Designing a minibinder against a phage tail protein

The target was a phage tail protein of bacterial origin, possibly a single domain of it. Its binding site combined a strand, whose backbone offered hydrogen bonds, with a neighboring helical patch of nonpolar side chains. All structures and effects on binding described here were computed, and none has been tested by experiment.

Target sequence: MKNITVKYGVDSLTKQVEADFTFGDLQDSDMFKAALGFGDRTKALVSGIEQSPDTVIPAGVTVVLETAANTKA

The starting design, a minibinder of 77 residues: DSIIEELEESYRQIASNAKTIRRIFRRLLRRIRNHHHHHHHHHDDEIRRDAITLIDLIETLRQMIEDAAELIEELLQ

In silico complex, binder last:
Amino acid sequence: MKNITVKYGVDSLTKQVEADFTFGDLQDSDMFKAALGFGDRTKALVSGIEQSPDTVIPAGVTVVLETAANTKA
Amino acid sequence: DSIIEELEESYRQIASNAKTIRRIFRRLLRRIRNHHHHHHHHHDDEIRRDAITLIDLIETLRQMIEDAAELIEELLQ
């Protein structure tokens, strides 16, 4: 188990998650979506740097979620 | 002092989680009130989800407060 802090807009939540919890797991989590109000199209940032969904979230890290802009081809 | 730093961080996290719980609780109450006017099945699912989420976050907050109390007891030793 590990603690992470997740911020979206003006809201923040600290919660214990499984040690192998990834940024993708966070972005897909119905619990975190309901609690913080983010949708399906987000990007996850740590210290301003976008993180891959496949990366395991380090323990004690603060993750900032932002709504992803539409991608142009 | 590491215990004091832990308590300060714990306080910030408790305050932040409590704010989120309050917001979800307000949303749950609003959805319940709207359900009495509309009787939509979609609102029933949202009410259930908010209630389950709220119970989980309340338990999380209870544990965080218990951990903070243990730190305070350690400081008194």

The binder met the site with two helices. On the first, Gln13, Ser16, Asn17 and Thr20 followed the target's strand around Ser12, Leu13 and Thr14. Farther along, binder Arg23 formed a salt bridge with target Asp11, and it joined Ile24 and Arg27 in reaching the target's helical patch at Ala34 and Ala35. On the second helix, binder Arg49 and Thr53 also touched that patch, while Asp56 and Leu57 faced the strand. Each trial was made from the running best, initially this design.

The first trial was L57A. Leu57, on the binder's second helix, had rested against target Leu13 and Lys15. Our model estimated that L57A diminished binding, and the edit was dropped. The variant could not be placed reliably on the target, so its contacts were unknown. Alanine was probably too short to cover the nonpolar surface that leucine had buried.

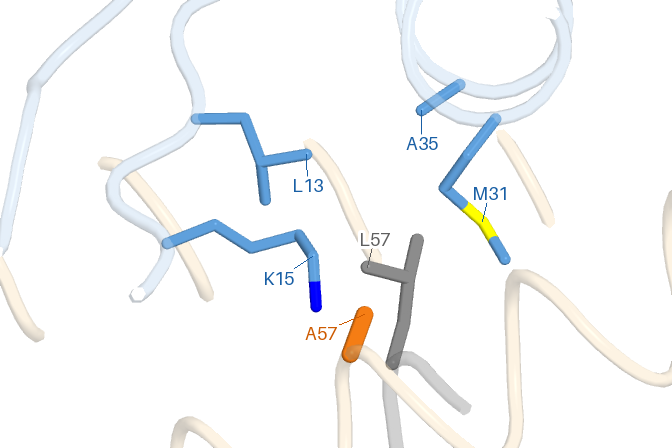
L57A near target Leu13, Lys15, Met31 and Ala35, with the old side chain in gray, the new one in orange and target residues in blue. These views use one predicted model apiece and draw its polar contacts as dashes; only those that persist from model to model count as bonds in the text.

N17S changed a first-helix asparagine that had touched target Leu13 and Thr14 and hydrogen-bonded to the Thr14 backbone. With N17S, the binder ranked far below the running best in predicted binding. No dependable bound structure emerged. Serine is also polar, but its shorter side chain may have been unable to reach the backbone as the amide had.

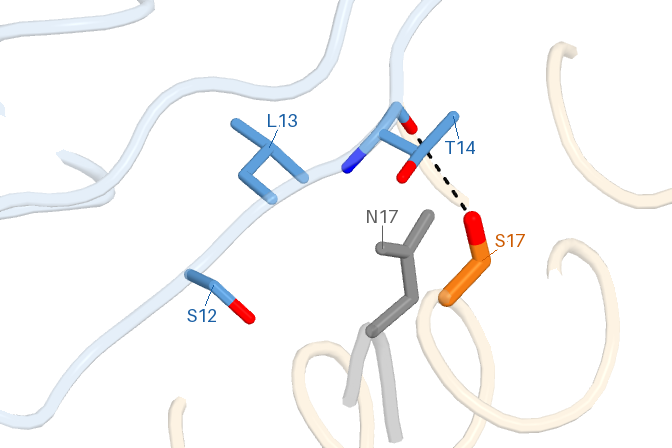
N17S beside target Ser12, Leu13 and Thr14.

Next, a change was made to the binder's second helix: D56E, at the aspartate that formed a salt bridge with target Lys15. The computed outcome for binding was essentially no change, and Asp56 stayed. Glutamate kept the bridge and also lay against Lys15, while binder Leu57 lost its contact with that lysine. The gain and loss may have offset each other.

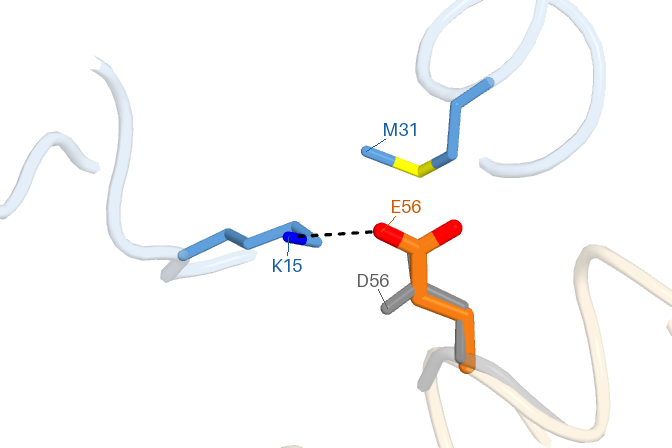
D56E with target Lys15 and Met31.

R27I replaced the first-helix arginine that hydrogen-bonded to the backbone of target Ala34. The variant was predicted to associate less readily than the running best. Its position on the target was uncertain, but an isoleucine side chain cannot donate a hydrogen bond, so losing that link was a plausible cause.

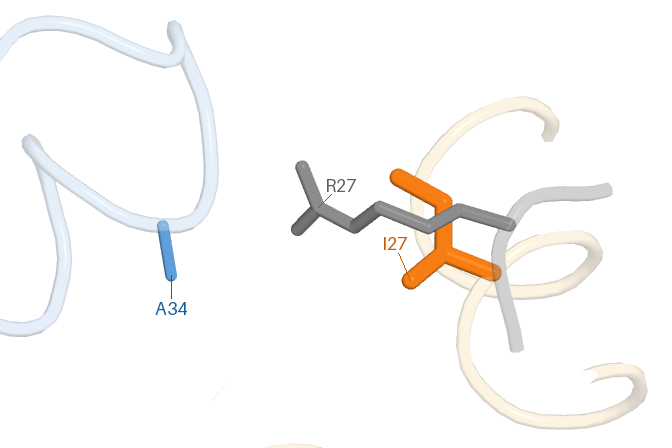
R27I near target Ala34.

T60N altered a second-helix threonine that had only grazed target Thr14 and Lys15. For this binder, T60N was predicted to help binding, and the variant became the running best. Asn60 hydrogen-bonded to the backbone of target Thr14 and Gln16 and lay against Lys15, while binder Thr53 gained contact with target Ala35. An amide can donate and accept hydrogen bonds through separate atoms, which likely suited the exposed backbone of the strand.

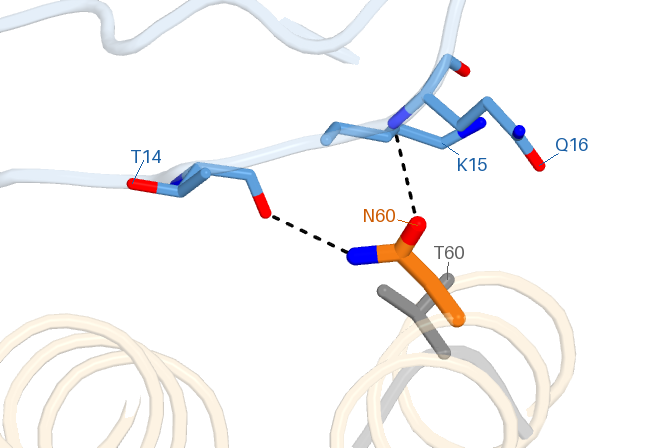
T60N alongside target Thr14, Lys15 and Gln16.

T20Y/L57D edited both helices. In the running best, binder Thr20 hydrogen-bonded to the backbone of target Ser12, and binder Leu57 touched target Leu13, Lys15 and Met31. Our model estimated that the pair greatly diminished binding, and it found no trustworthy arrangement of the complex. Tyrosine may have been too bulky, and aspartate would have brought a charge to a largely nonpolar surface, but this trial could not separate the effects.

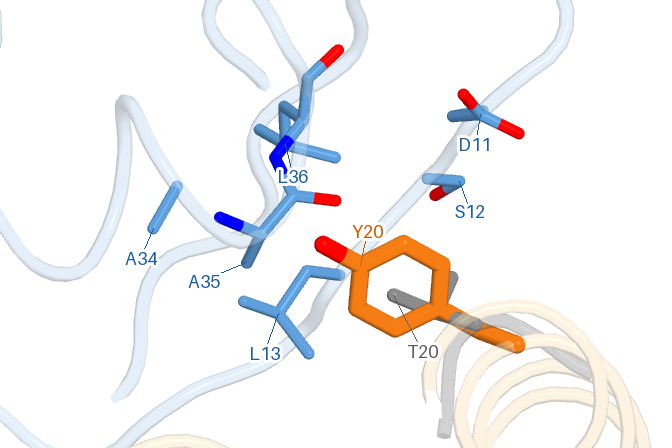
T20Y, with the variant laid onto the earlier design's pose, among target Asp11, Ser12, Leu13, Ala34, Ala35 and Leu36.

Q13H exchanged a first-helix glutamine that leaned on target Thr14. With Q13H, the binder ranked alongside the running best in predicted binding, so Gln13 was retained. Histidine touched the same threonine and seemed an adequate substitute. Binder Ser16 lost its hydrogen bond to the backbone of target Ser12, apparently at little cost.

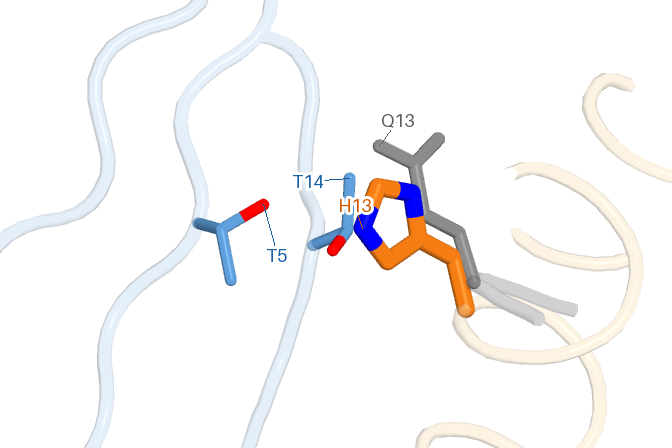
Q13H with target Thr5 and Thr14.

Another change was made to the second helix: T53V, where threonine had contacted target Met31, Ala34 and Ala35. The modeled outcome for binding was an improvement, and the edit was carried forward with T60N. Valine touched Met31 and Ala35, though no longer Ala34. It has nearly the shape of threonine, with a methyl in place of the hydroxyl, so the gain probably came from a better chemical match to this nonpolar patch.

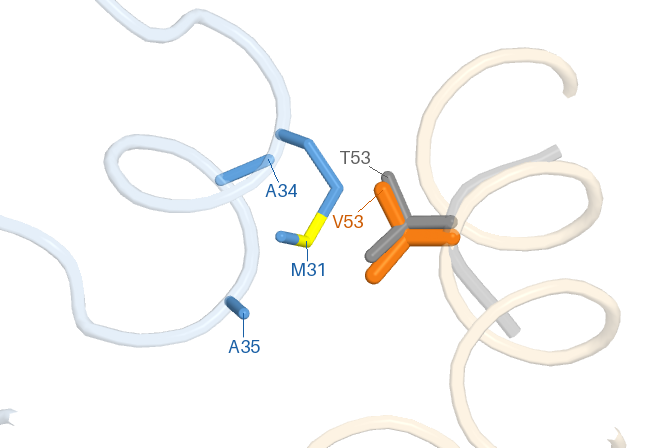
T53V beside target Met31, Ala34 and Ala35.

R27V returned to the binder arginine that bonded to the backbone of target Ala34. This variant was expected to associate less readily than the running best and was set aside. Valine made no lasting contact with the target, although binder Val53 picked up a contact with Ala34. Both branched nonpolar replacements had now fallen short, suggesting that position 27 relied on arginine's reach and hydrogen bonding.

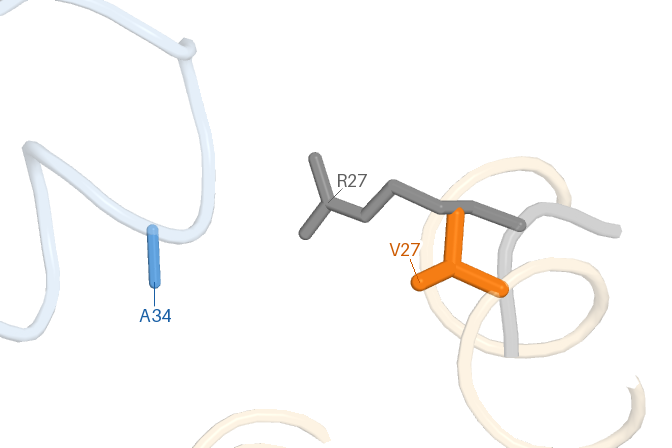
R27V near target Ala34.

S16A removed the hydroxyl from a first-helix serine that hydrogen-bonded to the backbone of target Ser12. For this binder, S16A helped predicted binding, and it joined the running best. Alanine merely brushed Ser12, so the contacts did not explain the gain. Alanine favors a helix more than serine does, and the lost bond may scarcely have repaid the cost of stripping water from the hydroxyl.

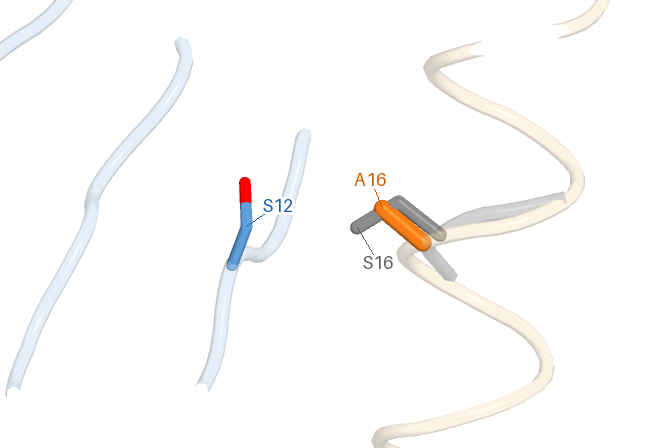
S16A next to target Ser12.

E66R reversed the charge of a second-helix glutamate that had no persistent contact with the target. Our model estimated that E66R did not appreciably change binding, and it was not kept. Arginine also stayed clear of the target, presumably too distant for its charge to matter.

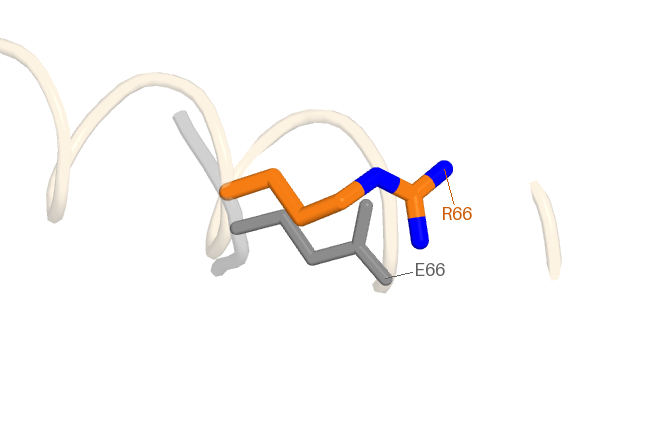
E66R, with no target residue close enough to be drawn.

I72V shortened an isoleucine near the end of the second helix, away from the interface. With I72V, the binder was predicted to rank about level with the running best, which stayed as it was. Valine did not engage the target either, and the binder apparently tolerated the smaller side chain.

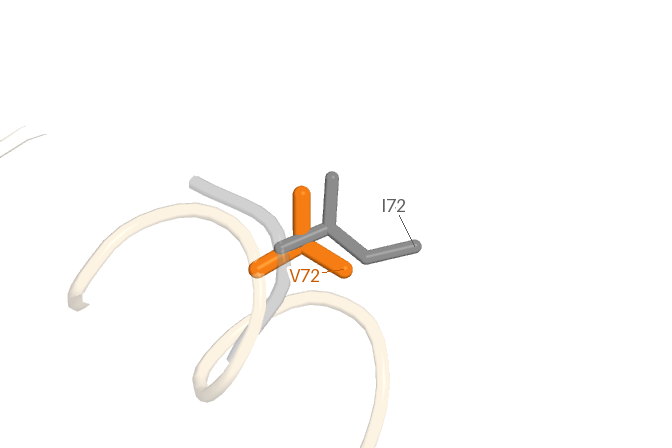
I72V on the binder, with no target residue in drawing range.

A change was then made early in the second helix: D45R, at an aspartate without a regular partner on the target. The computed outcome for binding was about the same as before, and Asp45 remained. Arginine found no partner either, which suggested again that charge outside the interface had little influence.

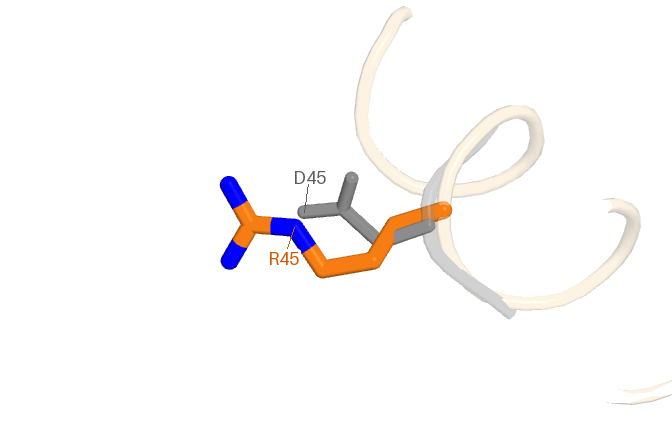
D45R, without any target residue near enough to show.

A16V/N60D changed binder Ala16, which lightly touched target Ser12, and binder Asn60, which bonded to the backbone of target Thr14 and Gln16 and lay against Lys15. The variant was predicted to associate far less readily than the running best, and its bound position could not be established. Aspartate lacks asparagine's hydrogen-bond donor and could have repelled a backbone carbonyl, while valine could have crowded the strand or weakened the helix. Either edit, or both, might have been responsible.

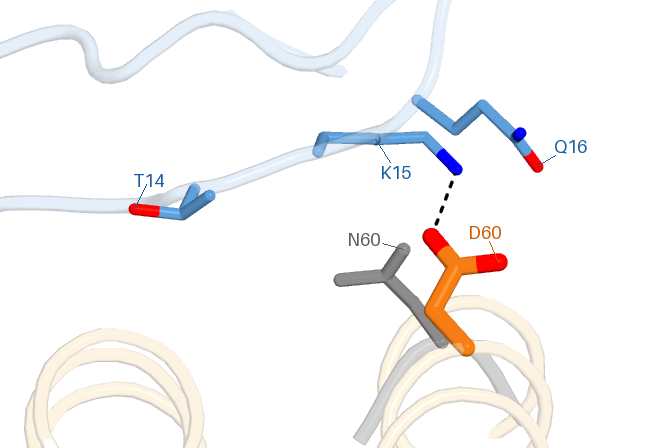
N60D with target Thr14, Lys15 and Gln16.

T20F put an aromatic ring in place of the first-helix threonine that bonded to the backbone of target Ser12. For this binder, T20F was predicted to hinder binding severely. Phenylalanine touched target Asp11, Leu13, Ala35 and Leu36, but the hydrogen bond was gone. Binder Asn17 also lost contact with target Leu13, as did binder Leu57 with target Lys15. The ring seemed to make its own contacts at the expense of the surrounding fit.

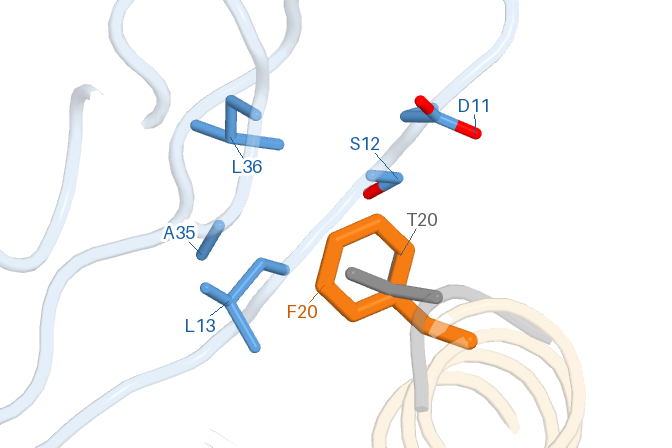
T20F among target Asp11, Ser12, Leu13, Ala35 and Leu36.

T20D exchanged the same threonine, with its bond to target Ser12, for an acidic residue. Our model estimated that T20D sharply diminished binding, and it gave no reliable picture of the complex. Bulk was an unlikely cause here. More probably, a negative charge was unfavorable beside the target's nonpolar Leu13 and Ala35 and its acidic Asp11.

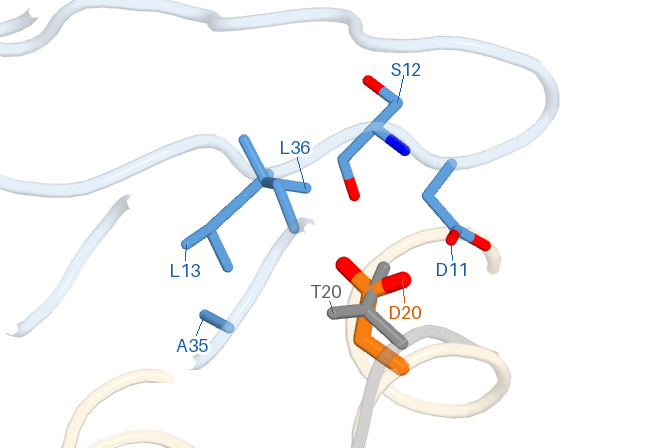
T20D, with the variant superimposed on the earlier design's pose, near target Asp11, Ser12, Leu13, Ala35 and Leu36.

D56N/M64S altered two second-helix residues: Asp56, the salt-bridge partner of target Lys15, and Met64, which rested on target Thr14. With D56N/M64S, the binder ranked far below the running best in modeled binding. Asn56 held Lys15 through a hydrogen bond in place of the salt bridge, and Ser64 made no sustained contact with the target. Losing methionine's packing or the charge pair could have mattered, but neither edit was tried alone.

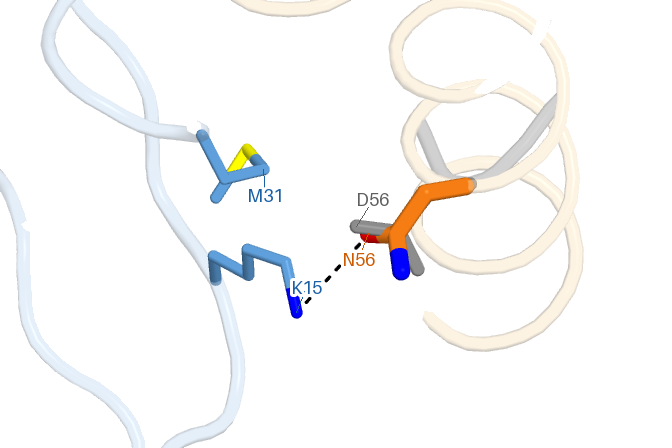
D56N beside target Lys15 and Met31.

T20I/D56L was a change to both helices, replacing the threonine bonded to the backbone of target Ser12 and the aspartate paired with target Lys15. The predicted outcome for binding was an improvement, and both edits entered the running best. Ile20 settled against target Leu13 and Ala35, while Leu56 only skimmed target Met31. Binder Ala16 now packed against target Ser12. Binder Val53 lost contact with target Ala35, and binder Arg23 stopped packing against target Asp11 but kept its salt bridge.

Isoleucine may have filled a nonpolar space that was too tight for an aromatic ring and unsuited to a charge, although the credit could not be assigned to either edit alone. The salt bridge at position 56 was dispensable in this setting, which suggested, without proving, that M64S had contributed to the preceding trial's decline.

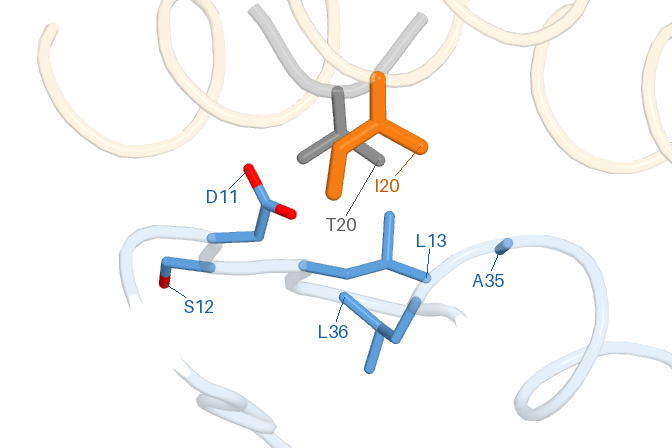
T20I among target Asp11, Ser12, Leu13, Ala35 and Leu36.

The best design overall carried S16A/T20I/T53V/D56L/T60N. It was predicted to bind far better than the starting design, and its interface was modeled with confidence.

Final sequence: DSIIEELEESYRQIAANAKIIRRIFRRLLRRIRNHHHHHHHHHDDEIRRDAIVLILLIENLRQMIEDAAELIEELLQ

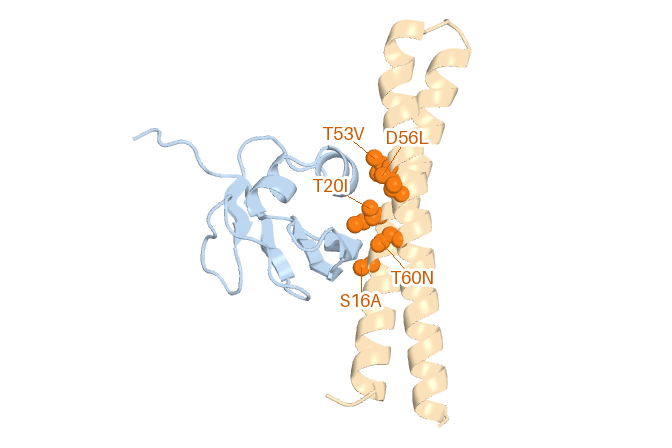
The whole final complex, with the target in pale blue, the binder in pale orange and side chains that differ from the start as orange spheres.

Taken together, the predictions favored a binder that hydrogen-bonded to this target's backbone and covered the nonpolar surface beside it. Asparagines at binder positions 17 and 60 engaged the target's strand at Thr14 and Gln16, and arginine at position 27 reached the backbone of target Ala34. The favored packing came from medium-sized aliphatic side chains: binder Leu57 on target Leu13 and Lys15, Val53 on target Met31, and Ile20, introduced together with Leu56, on target Leu13 and Ala35. Alanine was preferred to serine at binder position 16. Binder Met64 on target Thr14 and binder Arg23 at target Asp11 looked worth retaining, though neither was tested on its own.

The predictions argued against shortening binder Asn17 or Leu57, replacing Arg27 with a branched nonpolar residue, and placing an aromatic ring or a negative charge at position 20. Aspartate at 57 or 60, valine at 16, asparagine at 56 and serine at 64 were suspect only as members of unfavorable pairs. Edits away from the interface offered no predicted gain.